# Fitting a minibinder to a phosphatase-like domain

A glycine, the one residue with no side chain, sits in a loop between a helix and a strand of our target, leaving the backbone there open to a partner. The target is a beta-lactamase hydrolase-like protein phosphatase-like domain-containing protein from Robiginitomaculaceae.

Target sequence: MKELPGDVFITGQLLSAQMQALAEQGVMGFINNRPDMEAPLQPLSQEMEAAAHTIGVDYHHIPMSGGLTPGLIDASVTAYETMPRPIVAFCASGMRSAALWAFAHVEKMGVDGVLDAISAIGINLEQLRTPLTEFAEQKNTG

Starting binder: MERAEEFARRLEEFGERYGDEPVRNLLRNYARALRKAETEEEAEKVLSYNYSYAPRYMDPEKVERFREYVREAEQ

In silico complex, binder last:
Amino acid sequence: MKELPGDVFITGQLLSAQMQALAEQGVMGFINNRPDMEAPLQPLSQEMEAAAHTIGVDYHHIPMSGGLTPGLIDASVTAYETMPRPIVAFCASGMRSAALWAFAHVEKMGVDGVLDAISAIGINLEQLRTPLTEFAEQKNTG
Amino acid sequence: MERAEEFARRLEEFGERYGDEPVRNLLRNYARALRKAETEEEAEKVLSYNYSYAPRYMDPEKVERFREYVREAEQ
């Protein structure tokens, strides 16, 4: 599990028991960026959500299956603006979660800032530089 | 940010008085987020989201009480 700025942690697929352990360590919210049914034995998002509700921490399923869309980006921005932190965001390996984290933080951190942070945790998302720049420019023009 | 502290205290009080453990934990987390907000706009987003999201952890009677409790604090 790798830390990004803003008290956000990126990881691969979690089990419900791992989520419970993280919540006991102080994690206040979870974002699941993985569509259900991608792999055998993958926990259903509904089961993960039920575990989060038993504990009393935030849980949001924002699955990315076919690529980045404005809807996925908007949902991620809203989640990161409103959820209590620390937050764990996860998918199969963490790459999709890191991508959506970047869009949610680029306005504050800048394109270089988010991509440098992602590179520092060993993830290469340089292909997102142009989409991130365009997204940040659209927010500035309204 | 005096208003954000008022709401944070109200959330904690509601959780302690009326909540089961999950509700109490959730509202404590939101109170902490309200206190960490750097602007009034950030605090308003957190509170508005909590108002719409927290009821998922509550039965209908508790939801009504929660909404009245939060609405009173807004005045």

This 75-residue minibinder faces the target's Gly56 and its surroundings with helices 2 and 3. Each candidate makes one swap in the incumbent, the best design so far. All structures and effects on binding here come from computation, and none from experiment.

## 1. P22R

What happens when arginine replaces the rigid proline in binder helix 2?

Prediction: The swap is expected to diminish binding sharply. Pro22 rests against the target's Thr54, whereas the arginine candidate cannot be placed reliably. A long, charged side chain may fit poorly where a compact ring sits.

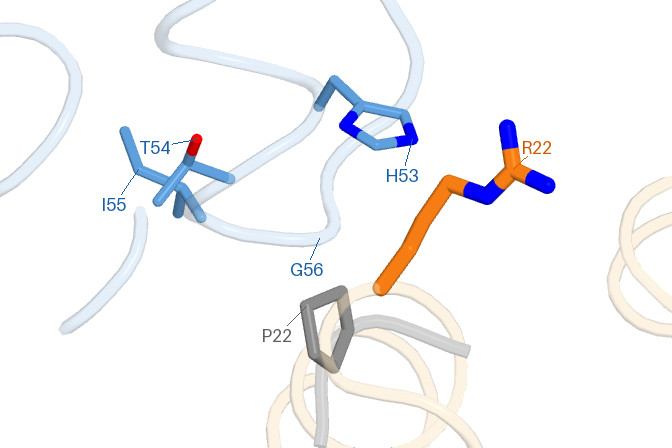
P22R beside target His53, Thr54, Ile55 and Gly56, with the old side chain gray, the new one orange and target residues blue. The close-ups each come from a single predicted structure, whose polar contacts are dashed; the discussion ignores those that don't recur across predictions.

## 2. Y57P

Can proline stand in for this tyrosine in helix 3?

Prediction: The predicted effect is strongly negative. Binder Tyr57 lies against target His53 and Gly56 and hydrogen-bonds to the backbone of Val57. With proline, no credible complex emerges, perhaps because it both removes bulk and distorts the helix.

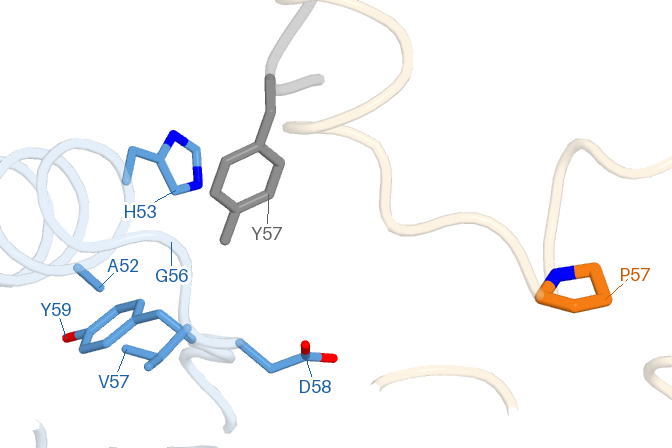
Y57P overlaid on the earlier pose, near target His53, Gly56 and Val57.

## 3. Y30S

How does serine, which also carries a hydroxyl, compare with tyrosine in helix 2?

Prediction: It is predicted to be very damaging. Binder Tyr30 hydrogen-bonds to target Asp58 and nestles against that residue and Pro84. The serine candidate has no dependable placement, and its short side chain probably cannot span the same gap.

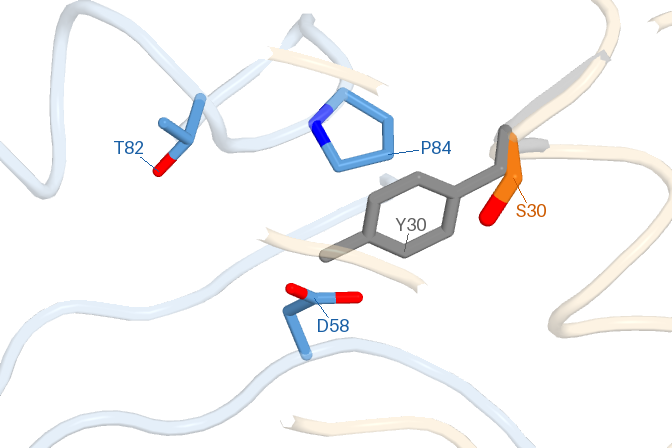
Y30S overlaid on the earlier pose, near target Asp58, Thr82 and Pro84.

## 4. N29V

What if this polar asparagine in helix 2 becomes a nonpolar valine?

Prediction: Valine is predicted to destabilize the complex greatly. Asn29 touches target Met28 and Pro84, and without it the binder's position becomes uncertain. Those nonpolar neighbors might seem to suit valine, so shape may matter more here than hydrophobicity.

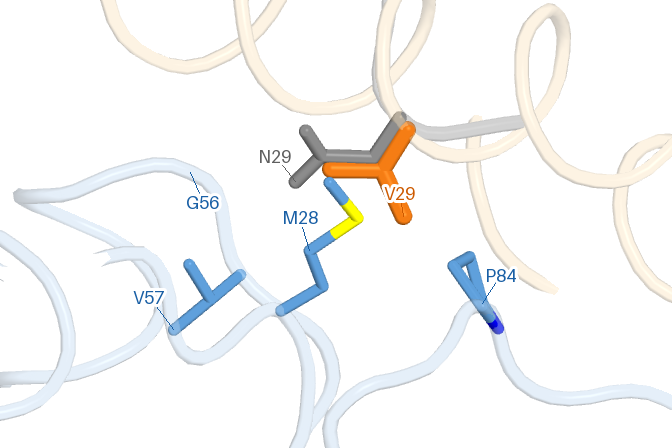
N29V overlaid on the earlier pose, near target Met28 and Pro84.

## 5. R56Y

How does trading an arginine for an aromatic ring in helix 3 turn out?

Prediction: The swap is predicted to be very harmful. Binder Arg56 only grazes target Glu49, yet the tyrosine candidate finds no convincing arrangement. Lost charge attraction could contribute, but so faint a contact does not explain so large an effect.

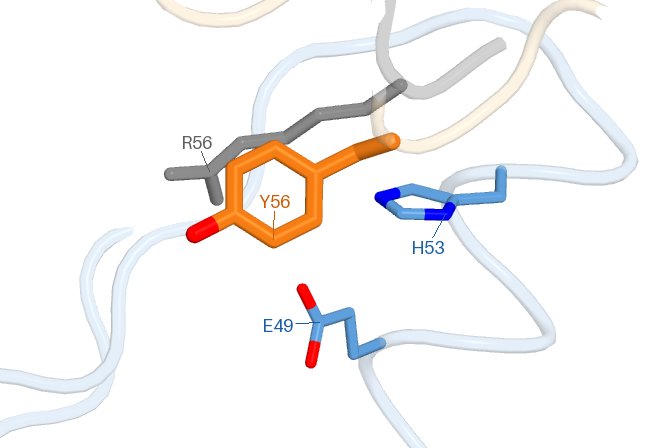
R56Y overlaid on the earlier pose, near target Glu49 and His53.

## 6. Y53A

What follows from trimming this helix 3 tyrosine to alanine?

Prediction: The predicted effect is negative. Binder Tyr53 lies along the target strand, touching Asp58 and His60 and hydrogen-bonding to the backbone of Tyr59. Alanine merely brushes Asp58 and Pro84, and the binder shifts.

Binder Leu26 loses its backbone hydrogen bond to target Gly56, and binder Pro22 slides from target Thr54 to His53. Binder Asn25 trades its bond to the target backbone at Ile55 for bonds at His53 and Thr54. The tyrosine appears to hold the interface in register.

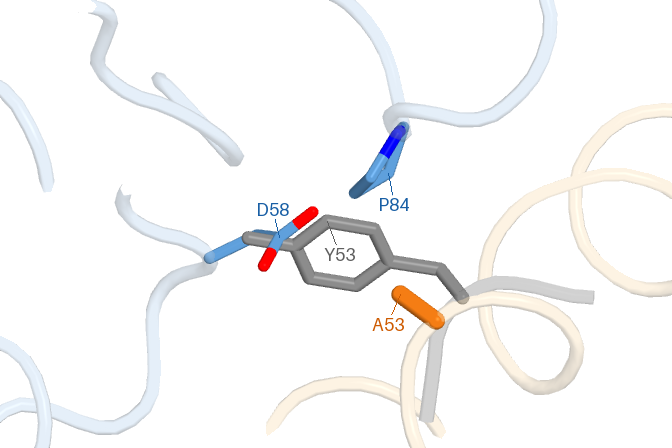
Y53A with the old binder overlaid on the new pose, near target Asp58 and Pro84.

## 7. K45E

What does reversing this charge in helix 3 do?

Prediction: The reversal is predicted to diminish binding severely. Lys45 forms a salt bridge with target Glu81, while the glutamate candidate yields no trustworthy complex. The likely cause is that attraction gives way to repulsion between acids.

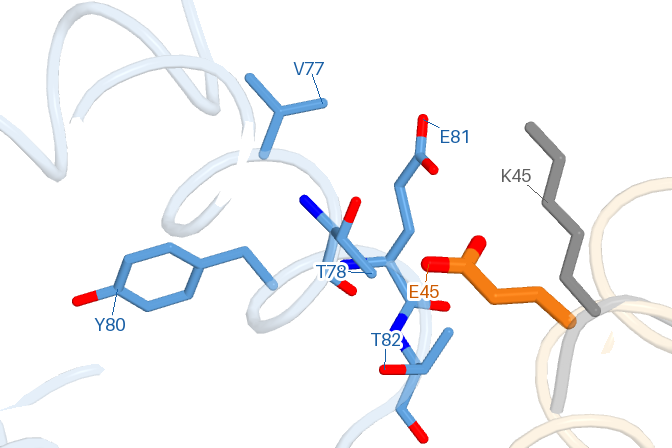
K45E overlaid on the earlier pose, near target Glu81 and Thr82.

## 8. L26Y

How does tyrosine fare in place of this helix 2 leucine?

Prediction: A large negative effect is predicted. Leu26 sits against target Gly56 and Val57, and its backbone hydrogen-bonds to that of the glycine. Tyrosine leaves the docking unresolved, possibly because its ring holds the backbones apart.

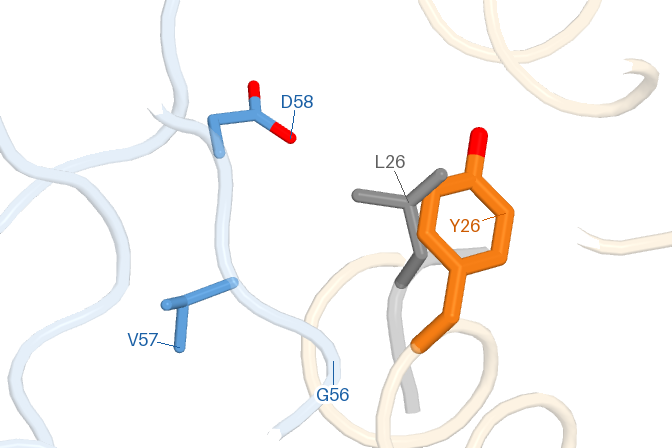
L26Y beside target Gly56, Val57 and Asp58.

## 9. Y53S

Would a small polar side chain serve at binder position 53?

Prediction: Serine is predicted to be highly damaging. The candidate has no reliable placement, and serine presumably cannot cover target Asp58 and His60 or reach Tyr59 as tyrosine does. The contacts do not explain why it fares worse than alanine.

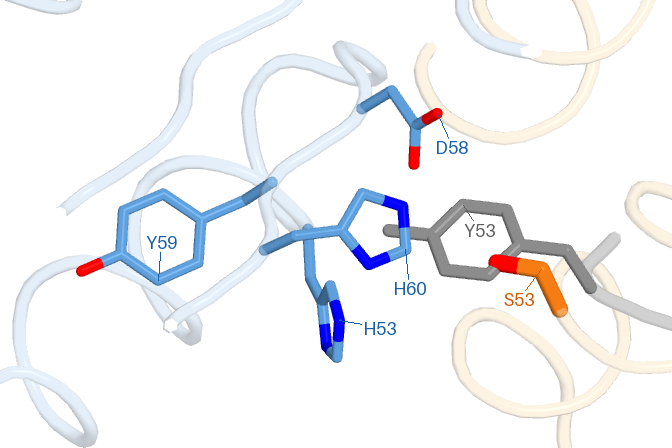
Y53S beside target His53, Asp58, Tyr59 and His60.

## 10. N29Q

What if binder Asn29 keeps its amide but grows by one carbon?

Prediction: The longer side chain is predicted to destabilize the complex severely. Asparagine's fit against target Met28 and Pro84 gives way to an uncertain arrangement. Together with the valine result, this suggests a spot sensitive to both length and shape.

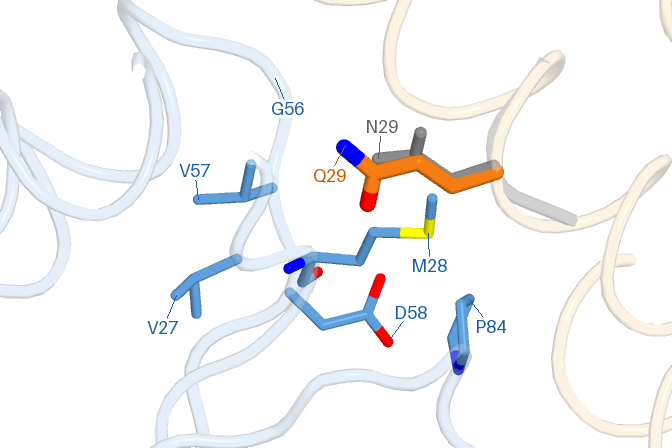
N29Q overlaid on the earlier pose, near target Met28, Gly56 and Pro84.

## 11. R32H

How does histidine compare with this arginine in helix 2?

Prediction: Histidine is predicted to boost binding, and this candidate becomes the incumbent. Both residues lean on target Met28, so the contacts offer no clear explanation. A shorter, largely neutral side chain may be more comfortable near the target's positive Arg85.

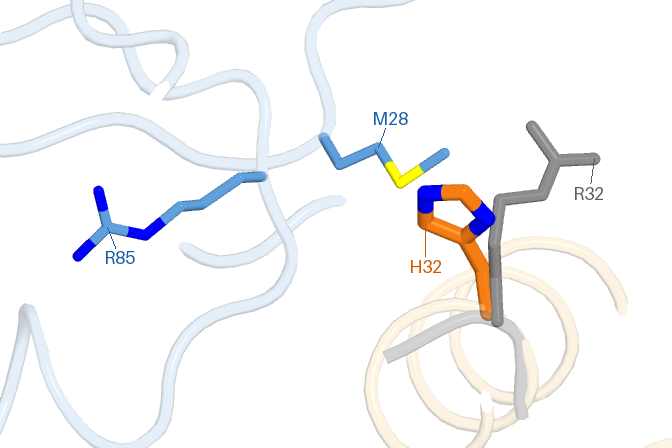
R32H beside target Met28 and Arg85.

## 12. L26F

Can phenylalanine, a ring without a hydroxyl, take the place of binder Leu26?

Prediction: It is predicted to be very harmful. Leucine's close approach to target Gly56 and Val57 is replaced by no well-defined complex. Since tyrosine behaves alike, the ring's bulk is a likelier obstacle than the hydroxyl.

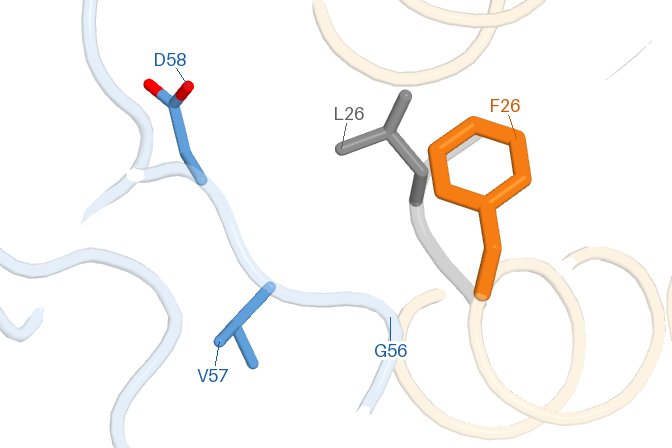
L26F beside target Gly56, Val57 and Asp58.

## 13. Y57L

What happens when binder Tyr57 becomes leucine?

Prediction: Leucine is predicted to be tolerated, with about the same result, so the incumbent stays. It keeps the contact with target His53 but gives up Gly56 and the hydrogen bond to Val57. Meanwhile, binder Tyr53 gains a hydrogen bond to target His53, which may offset the loss.

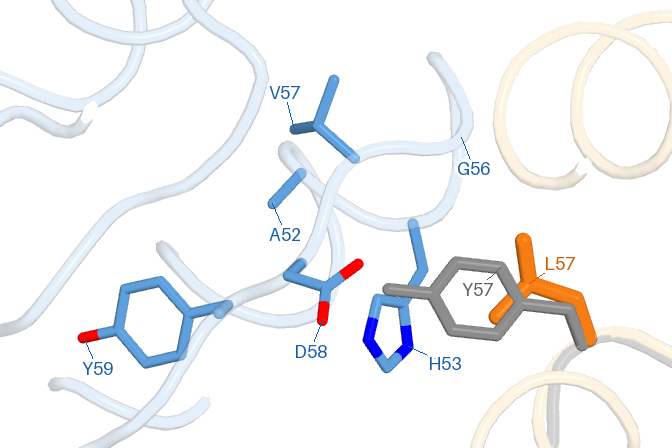
Y57L beside target His53, Gly56 and Val57.

## 14. H32Q

Does it matter if the binder's new His32 becomes glutamine?

Prediction: The predicted effect is neutral, and His32 is retained. Glutamine still touches target Met28 and adds a hydrogen bond to the backbone of Arg85. That bond may bring little because it replaces bonds to water.

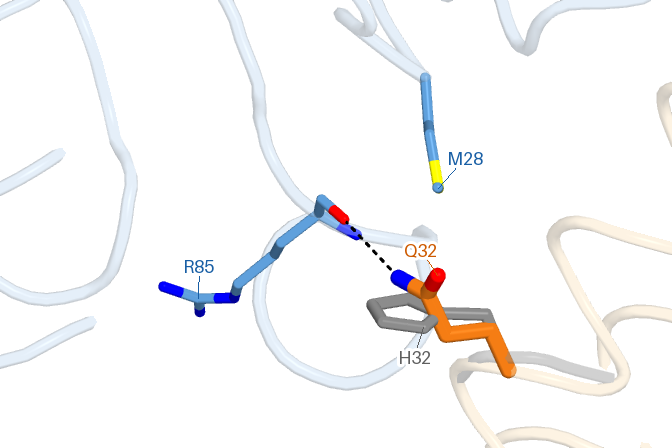
H32Q beside target Met28 and Arg85.

## 15. N25Y

What comes of putting a tyrosine at this asparagine in helix 2?

Prediction: Binding is predicted to diminish greatly. Asn25 hydrogen-bonds to the backbone of target Ile55, whereas the tyrosine candidate settles into no clear position. The ring is probably too large to reproduce that short polar link.

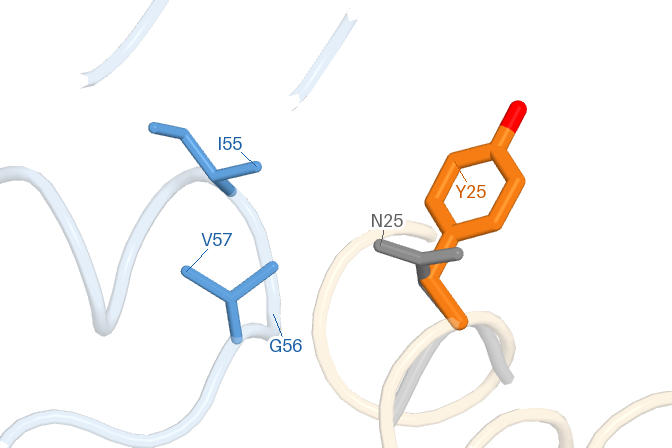
N25Y overlaid on the earlier pose, near target Ile55, Gly56 and Val57.

## 16. Y49S

What if this tyrosine in helix 3 shrinks to serine?

Prediction: The swap is predicted to be advantageous, and it joins His32 in a new incumbent. Tyr49 hydrogen-bonds to target His60 and touches both His60 and Thr82, while serine keeps only Thr82. Lost contacts do not explain a gain, though removing the ring may let neighboring residues settle more easily.

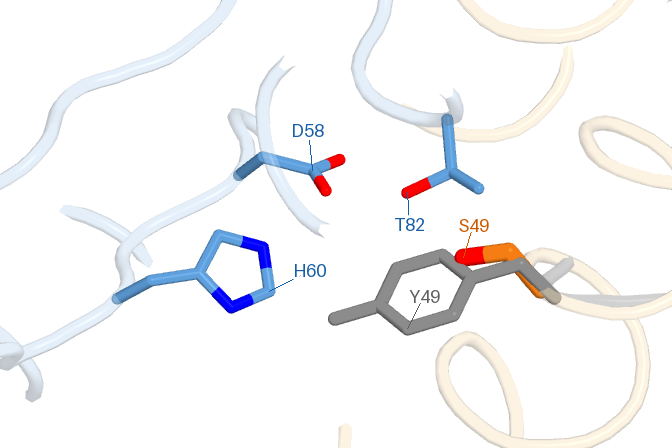
Y49S beside target Asp58, His60 and Thr82.

## 17. Y57N

How does asparagine, similar to leucine in shape, do at binder position 57?

Prediction: Its predicted effect is strongly negative. Tyrosine's contacts with target His53, Gly56 and Val57 give way to a complex that cannot be modelled reliably. Because leucine is tolerated, the position seems to need a sizeable nonpolar surface against His53.

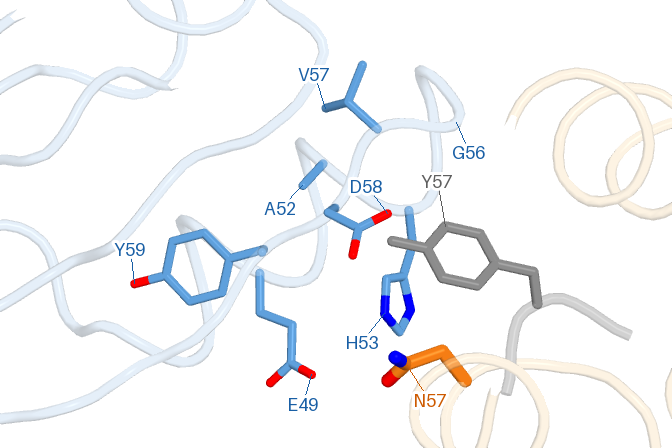
Y57N overlaid on the earlier pose, near target His53, Gly56 and Val57.

## 18. A33E

What does glutamate bring in place of this helix 2 alanine?

Prediction: It is predicted to destabilize the complex greatly. Ala33 sets its methyl group against target Pro84, and the glutamate candidate has no convincing fit. A larger, charged group probably suits that nonpolar ring poorly.

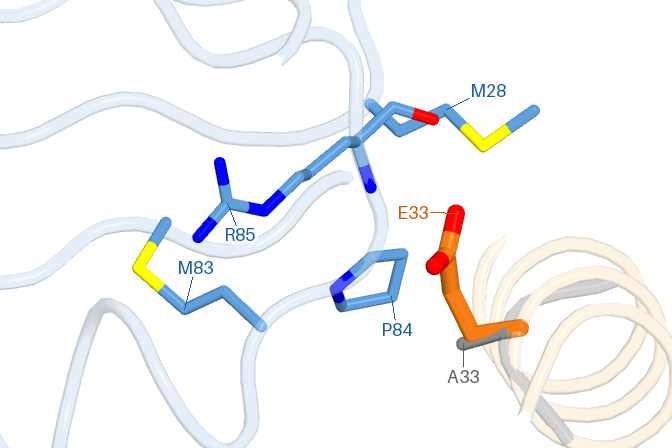
A33E overlaid on the earlier pose, near target Met28, Pro84 and Arg85.

## 19. S49Q

What happens if binder Ser49 lengthens to glutamine?

Prediction: The swap is predicted to be harmless but no real gain, so serine stays. Both residues touch target Thr82, which suggests that either polar side chain can serve here.

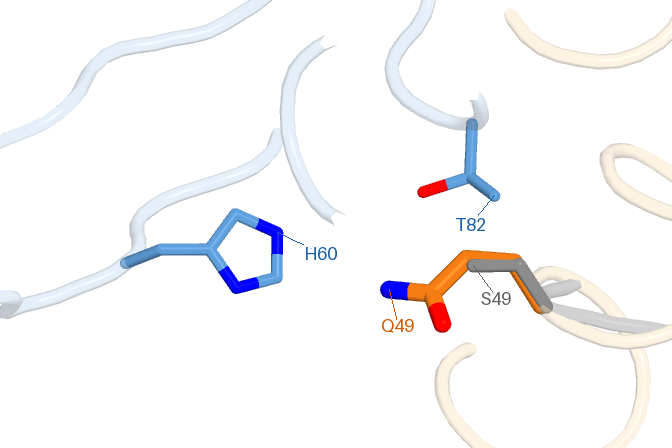
S49Q beside target His60 and Thr82.

## What does this target want from a binder?

The best design carries R32H and Y49S, and its predicted binding is far better than that of the start.

Final binder: MERAEEFARRLEEFGERYGDEPVRNLLRNYAHALRKAETEEEAEKVLSSNYSYAPRYMDPEKVERFREYVREAEQ

In its modelled complex, binder Glu42 also forms a salt bridge with target Lys108, and binder Arg56 rests against target His53, although neither binder residue is swapped.

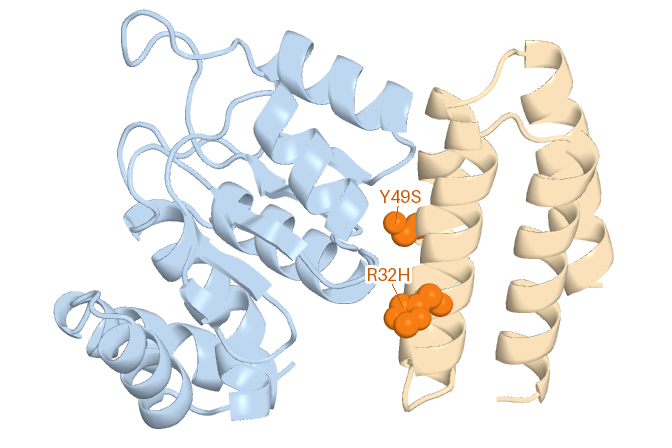
The whole final complex, with the target pale blue, the binder pale orange and the side chains changed by R32H and Y49S as orange spheres.

On binder helix 2, the predictions favor a close fit to the target's Gly56 loop and the helix end before it: compact Pro22, Asn25 for its bond to the backbone, and aliphatic Leu26. Around target Pro84, they favor the binder's short Asn29, small Ala33 and Tyr30, which also reaches target Asp58.

On helix 3, they favor Tyr53 along the target strand, tyrosine or leucine at position 57 against target His53, and positive Lys45 opposite target Glu81, with Arg56 retained. There is some freedom at binder position 32, where histidine or glutamine is preferred to arginine, and at 49, where serine or glutamine is preferred to tyrosine.

The predictions argue against aromatic rings at binder positions 25, 26 and 56, small residues at 30 and 53, and valine or glutamine at 29. They also disfavor arginine at 22, glutamate at 33 or 45, and proline or asparagine at 57.